# Fitting a nanobody to an arginine-rich surface

Arginine is an awkward thing to bind: its tip is charged, but its stem is greasy. The site considered here, on a DUF4222 domain-containing protein from Pantoea, mixes arginines with aromatic rings, so a binder has to accommodate both charge and hydrophobic surface.

The target: MITVTECQFLDNGERRIYTLTDSSTVVECPRFPGRTRFRFYDSRNRAIYDRSSCTAMKKGVEQFKKMRGIRS

The starting nanobody: QVQLVESGGGLVRTGGSLRLSCAASGSIVHLDEVKWYRQAPGLQREWIATILGTGYTKYASSVEGRFTGSRENEETVYLYLNNLEPEDTAVYYCEVFIPRRAETYWGQGTQVTVSS

The predicted pose of the binder on its target:
């Protein structure tokens, strides 16, 4: 299971950067609509659009947010 | 090092059109989150557009309907400026966000001048 190793809040929480165990990154922008709220990048900073990979990464981020009490 | 180059500015008459580009060079940079700003003489920098690799776009009300952003490829984004007015005269900048480093980069800007 891929999990979060580091979280950084920018722009007063409007941009949140999650680094994952495989060095991939998830960017969350809570004000962005729908599926644009979460964007996914591999360890070389290339955008990931593969649905299964994005779902796994998002699951890791949501689990981390629940465990740490990070709100939407 | 990441280098961003804005281009496509110039002098145009009211009602004219220009196409600006934001291109990354140097290191491997895959443009995903690109924002456009402009700064008129004596004023503060103003956000005008956000263009995401997902296809999402958003515009400031002052330019909505006249400006359109599009992605050419992973390294180049365009901003089409239509129905230009003298009030659009400014230096136009692109801003690129690099998630892994939590860093933003700016180009040096491209001048747009709209004559009446």
């Amino acid at each position: 299971m891929i999990t979060v190793t580091e979280c950084q809040f920018l722009d007063n929480g409007e941009r949140r950067i999650y680094t994952l165990t495989d060095s991939s990154t998830v960017v969350e922008c809570p004000r962005f609509p729908g599926r644009t709220r979460f964007r996914f990048y591999d360890s070389r900073n290339r955008a990931i659009y593969d649905r299964s990979s994005c779902t796994a990464m998002k699951k890791g981020v949501e689990q981390f947010k629940k465990m740490r009490g990070i709100r939407s | 090092q990441v280098q961003l180059v804005e281009s496509g500015g110039g002098l145009v008459r009211t009602g004219g059109s220009l196409r600006l580009s934001c291109a990354a060079s140097g290191s491997i940079v895959h443009l995903d989150e690109v924002k456009w700003y402009r700064q008129a003489p004596g004023l503060q920098r103003e956000w005008i557009a956000t263009i995401l690799g997902t296809g999402y776009t958003k515009y400031a009300s002052s330019v909505e309907g006249r400006f359109t952003g599009s992605r050419e490829n992973e390294e180049t984004v365009y901003l089409y400026l239509n129905n230009l007015e003298p009030e659009d005269t400014a230096v136009y900048y692109c801003e690129v966000f690099i998630p892994r480093r939590a860093e933003t980069y700016w180009g040096q800007g491209t001048q747009v001048t709209v004559s009446s």

Numbering runs sequentially along each chain, without an antibody scheme. All structures and binding effects are predictions and may be mistaken. Each variant is built on, and compared with, the best design so far.

## 1. What does valine do at position 33?

The binder's E33→V, in CDR1, sends computed binding down. The glutamate forms salt bridges with the target's R15 and R39, which valine cannot do, and the variant has no reliable docked arrangement. The lost charge pairing is the likely cause.

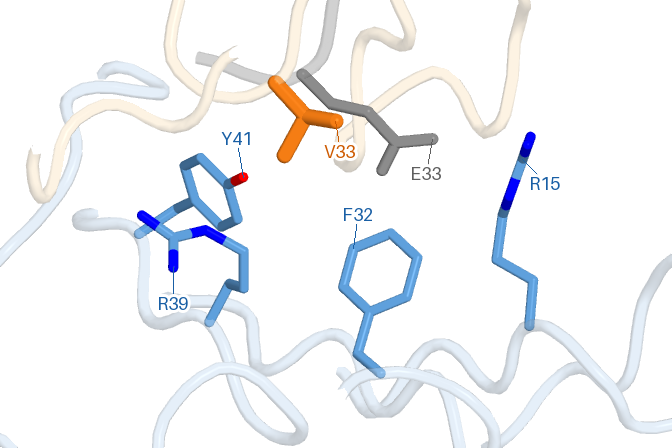
E33→V near the target's R15, F32, R39 and Y41, with the old side chain gray, the new one orange and target residues blue. These views use one predicted model apiece and draw its polar contacts as dashes; some don't hold up in repeat predictions, and the text doesn't count them.

## 2. How does serine compare with histidine at 30?

With H30→S in CDR1, computed binding goes up, and this becomes the best design so far. Serine gives up histidine's hydrogen bond to the target's R46 but still rests against it. Meanwhile, the binder's D32 meets the target's A47, and the binder's T54 gains a hydrogen bond to the target's T36. A smaller side chain may let the loops settle better.

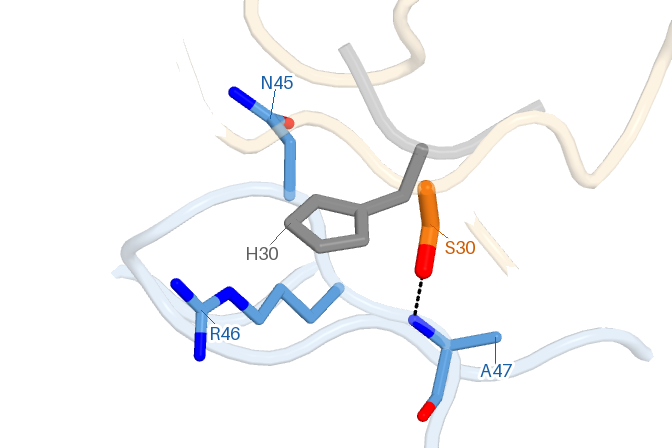
H30→S beside the target's N45, R46 and A47.

## 3. What about glutamate at 28?

I28→E leaves computed binding about level, and the mutation is not kept. This CDR1 isoleucine has no steady contact with the target. Glutamate gains a backbone hydrogen bond to the target's N45 but no salt bridge, so its charge seems to go unused.

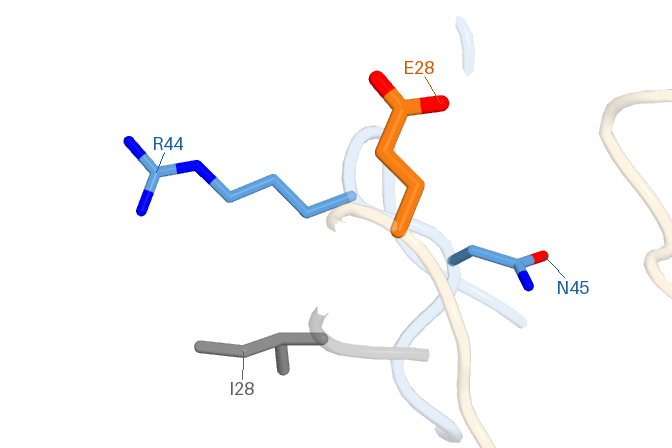
I28→E near the target's R44 and N45, with the old binder laid onto the new pose.

## 4. And glutamate at 52?

Computed binding goes down sharply with L52→E in CDR2. Leucine lies against the target's F32 and R39, while the glutamate variant finds no dependable pose. Despite the nearby arginine, this spot probably calls for a greasy side chain, since burying a charge beside a phenyl ring is costly.

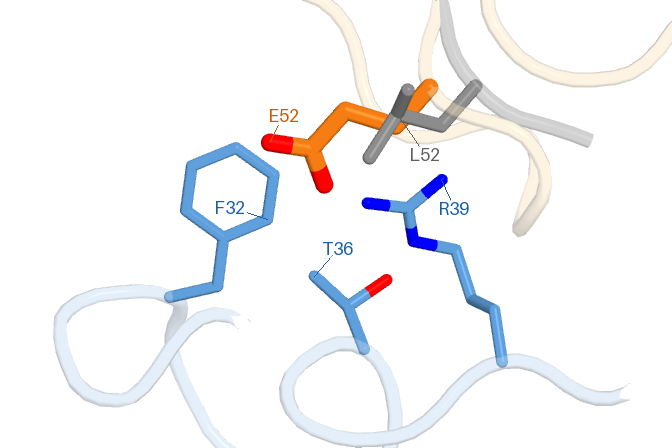
L52→E near the target's F32, T36 and R39, with the variant laid onto the earlier pose.

## 5. Does the choice of ring matter at 56?

For Y56→H in CDR2, computed binding goes down. Both rings sit against the target's P33 and T36, though histidine is smaller and more polar and may cover them less well. The binder's T54 also loses its hydrogen bond to T36, and gains elsewhere, including a salt bridge from the binder's D32 to the target's R39, apparently fail to compensate.

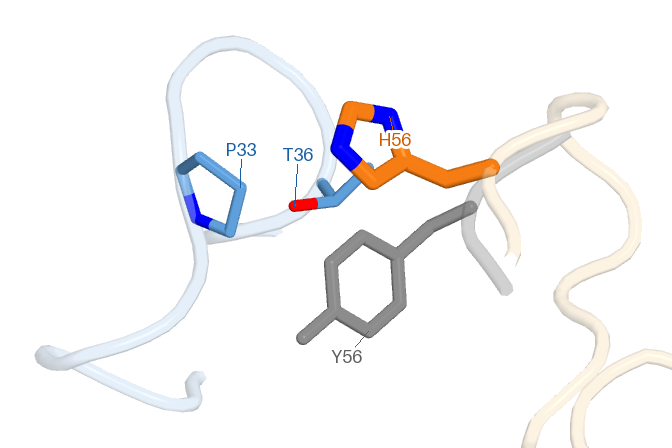
Y56→H beside the target's P33 and T36.

## 6. What happens with proline at 28 and asparagine at 53?

Together, I28→P and G53→N send computed binding up by a wide margin, and both are carried forward. Position 28, previously without a steady partner, makes a backbone hydrogen bond to the target's R46. In CDR2, glycine's backbone bond to the target's Y49 gives way to an asparagine hydrogen bond with the target's Y41.

The binder's V29 and S30 also gain contacts with the target's N45, although the binder's E33 loses its salt bridge to the target's R39. Proline may stiffen CDR1 while asparagine adds a polar anchor, but their contributions cannot be separated.

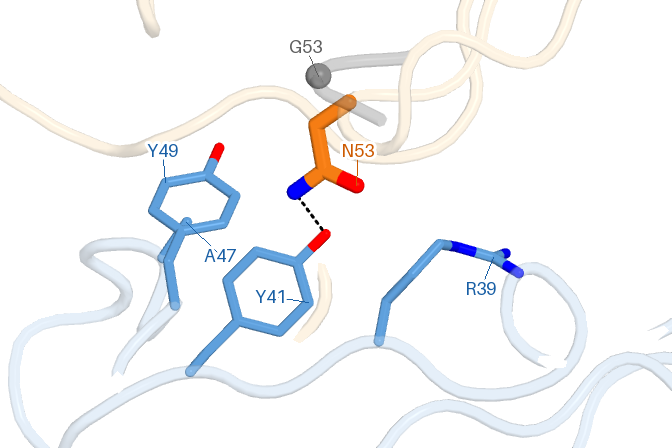
G53→N among the target's R39, Y41, A47 and Y49.

## 7. Leucine or isoleucine at 31?

L31→I in CDR1 moves computed binding up, giving a new best design so far. Either residue only grazes the target's Y41, so direct contact does not explain the gain. The binder's framework residue E74 gains a hydrogen bond to the backbone of the target's A47, while several CDR1 contacts with the target's N45 and R46 disappear. The effect may come through loop shape.

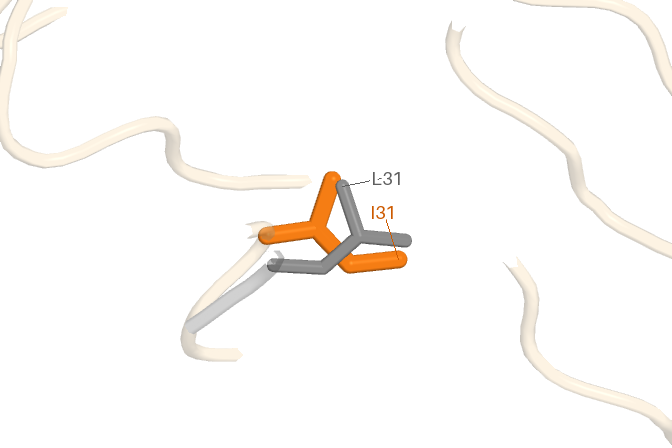
L31→I, with no target residue close enough to be drawn.

## 8. How do arginine at 53 and glycine at 54 fare?

N53→R with T54→G takes computed binding a long way down. Arginine keeps the hydrogen bond to the target's Y41 and also engages its Y49 and A47, but brings positive charge to an already positive surface. Glycine loses threonine's hydrogen bond to the target's T36 and its contact with R39. A salt bridge between the binder's E33 and the target's R31 goes too. Either mutation could be responsible.

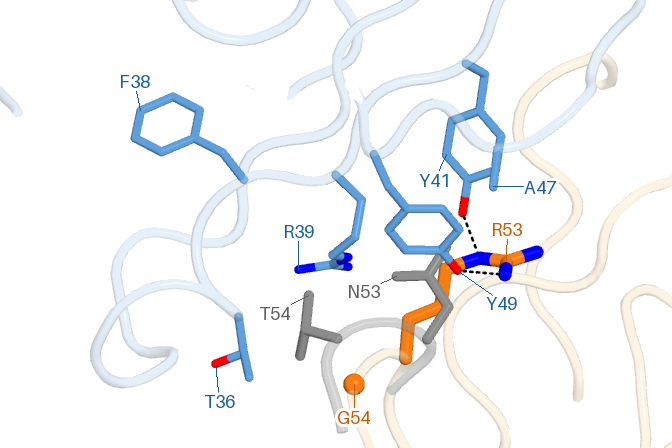
N53→R and T54→G near the target's T36, R39, Y41 and Y49.

## 9. What does glycine do at 32?

Computed binding goes down steeply after the binder's D32→G. This CDR1 aspartate forms a salt bridge with the target's R39 and both touches and hydrogen-bonds to the target's Y41. Glycine has no side chain for either job and may loosen the loop as well. No trustworthy complex emerges.

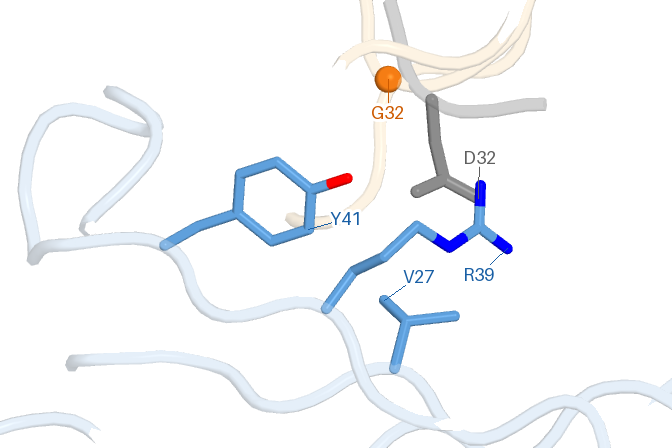
D32→G near the target's V27, R39 and Y41.

## 10. What about tyrosine at 30 with glycine at 54?

The pair S30→Y and T54→G sends computed binding far down. Serine nestles against the target's Y41 and N45, whereas the bulkier tyrosine keeps only N45. Glycine again gives up the target's T36 and R39. Poor fit at 30 is plausible, but this variant alone cannot apportion the loss.

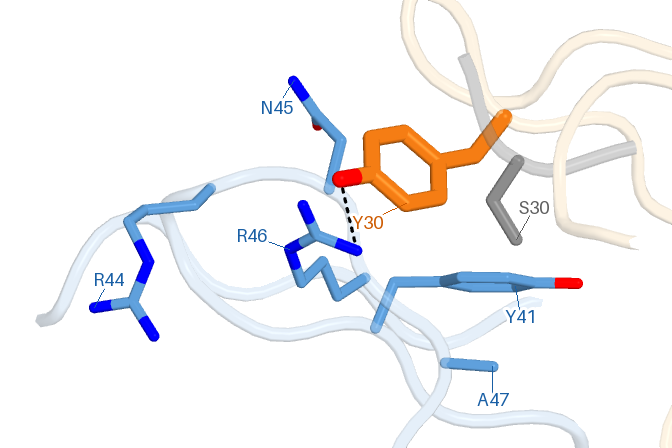
S30→Y near the target's Y41, N45 and R46.

## 11. How do leucine at 31 and serine at 54 combine?

With I31→L and T54→S, computed binding goes down heavily. Position 31 still only brushes the target's Y41, and the reversal restores earlier CDR1 contacts with its N45 and R46. Serine keeps a hydroxyl, yet loses threonine's hydrogen bond to the target's T36 and its contact with R39. Undoing variant 7 probably costs something, and threonine's methyl group may help hold its hydroxyl in place.

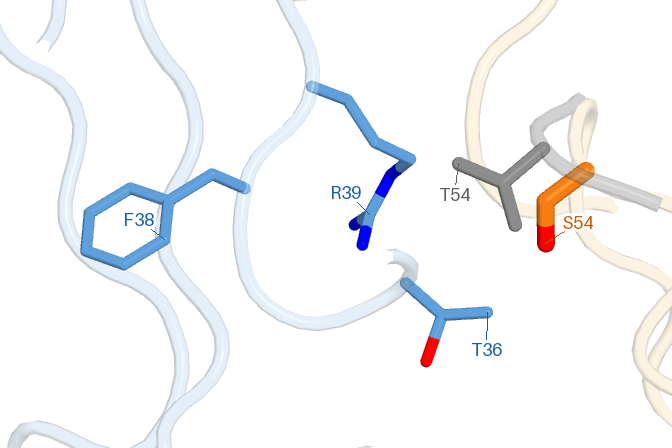
T54→S near the target's T36, F38 and R39.

## 12. What do phenylalanine at 32 and leucine at 99 bring?

The binder's D32→F and P99→L bring computed binding down sharply. Phenylalanine cannot reproduce aspartate's polar bonds to the target's R39 and Y41. Leucine replaces a rigid CDR3 proline that rests on the target's V27 and Y41. The model cannot place this variant with confidence. Given variant 9, losing the aspartate might be enough, so leucine's own effect is unknown.

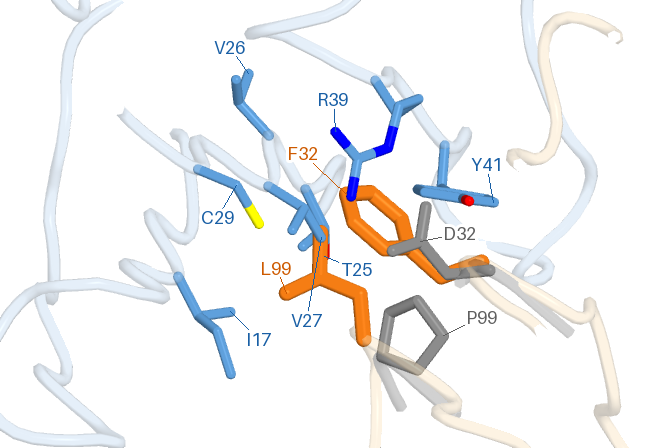
D32→F and P99→L near the target's V27, R39 and Y41, with the variant laid onto the earlier pose.

## 13. How does valine compare with leucine at 52?

Computed binding goes down with L52→V. Valine touches the same target residues, F32, T36 and R39, but is shorter and may fill the space less well. Nearby, the binder's T50 loses contact with the target's F32, and the binder's E33 loses its bridge to the target's R31.

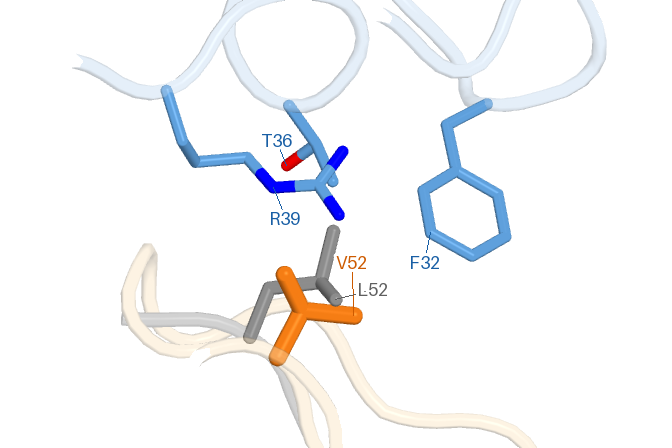
L52→V beside the target's F32, T36 and R39.

## 14. What does glycine at 54 do alone?

By itself, T54→G moves computed binding down. Threonine's hold on the target's T36 and R39 is replaced by a glancing contact with its Y49. The drop is smaller than in variants 8 and 10, suggesting that N53→R and S30→Y each added a cost.

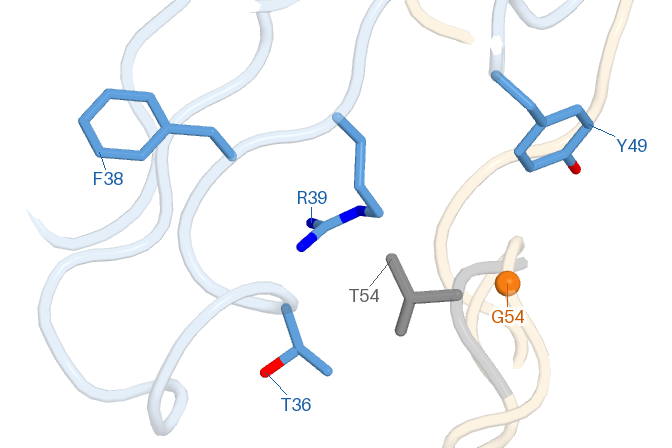
T54→G near the target's T36, R39 and Y49.

## 15. What about aspartate at 52?

L52→D drives computed binding far down. Leucine's contacts with the target's F32, T36 and R39 give way to an uncertain pose. Aspartate is close to leucine in shape, so this result, alongside glutamate's, points to charge as the likely problem.

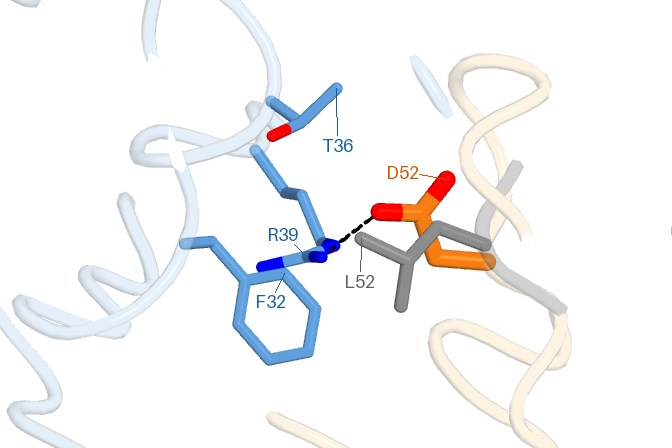
L52→D near the target's F32, T36 and R39.

## 16. How do isoleucine at 52 and threonine at 102 fare?

When L52→I joins A102→T, computed binding goes down. Isoleucine still meets the target's F32, T36 and R39, but the binder's E33 and T50 lose touch with F32. In CDR3, alanine skims the target's Q8, L10 and I17, and threonine only Q8 and L10. As with valine, branching close to the backbone may fit poorly at 52, though neither mutation is tested alone.

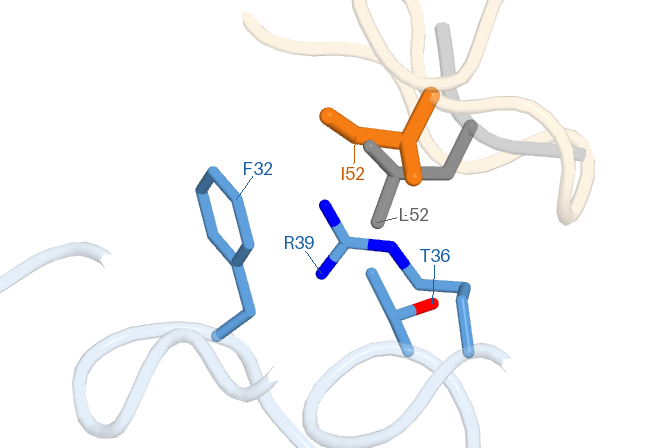
L52→I beside the target's F32, T36 and R39.

## What this target wants

The best design overall is variant 7, carrying I28→P, H30→S, L31→I and G53→N. Its computed binding is far above the starting nanobody's, and its interface is modelled with confidence.

Its sequence: QVQLVESGGGLVRTGGSLRLSCAASGSPVSIDEVKWYRQAPGLQREWIATILNTGYTKYASSVEGRFTGSRENEETVYLYLNNLEPEDTAVYYCEVFIPRRAETYWGQGTQVTVSS

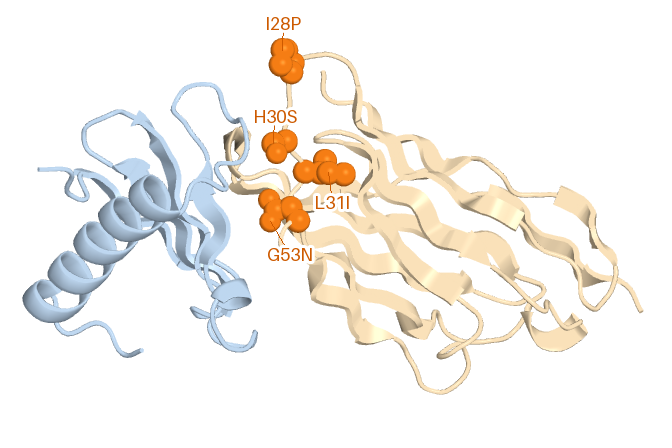
The whole final complex, with the target pale blue, the binder pale orange and side chains that differ from the start as orange spheres.

The predictions favor acids placed where they can pair with arginines: the binder's D32 with the target's R39, and its E33 with the target's R15 and R31. At binder position 52 they favor hydrophobic leucine against the target's F32, T36 and R39. Close by, they prefer threonine at 54, bonding to the target's T36, and tyrosine at 56, covering the target's P33.

A small serine suits binder position 30, and isoleucine is preferred at 31. Proline at 28 and asparagine at 53 are supported as a pair. In CDR3, F97 covers the target's L10, R15, I17 and V27, and P99 meets its V27 and Y41, though neither is tested in isolation.

The predictions argue against removing the binder's acids at 32 and 33, putting an acid at 52, or trimming the side chains at 52 and 54. Less directly, they also discourage bulk at 30 and arginine at 53.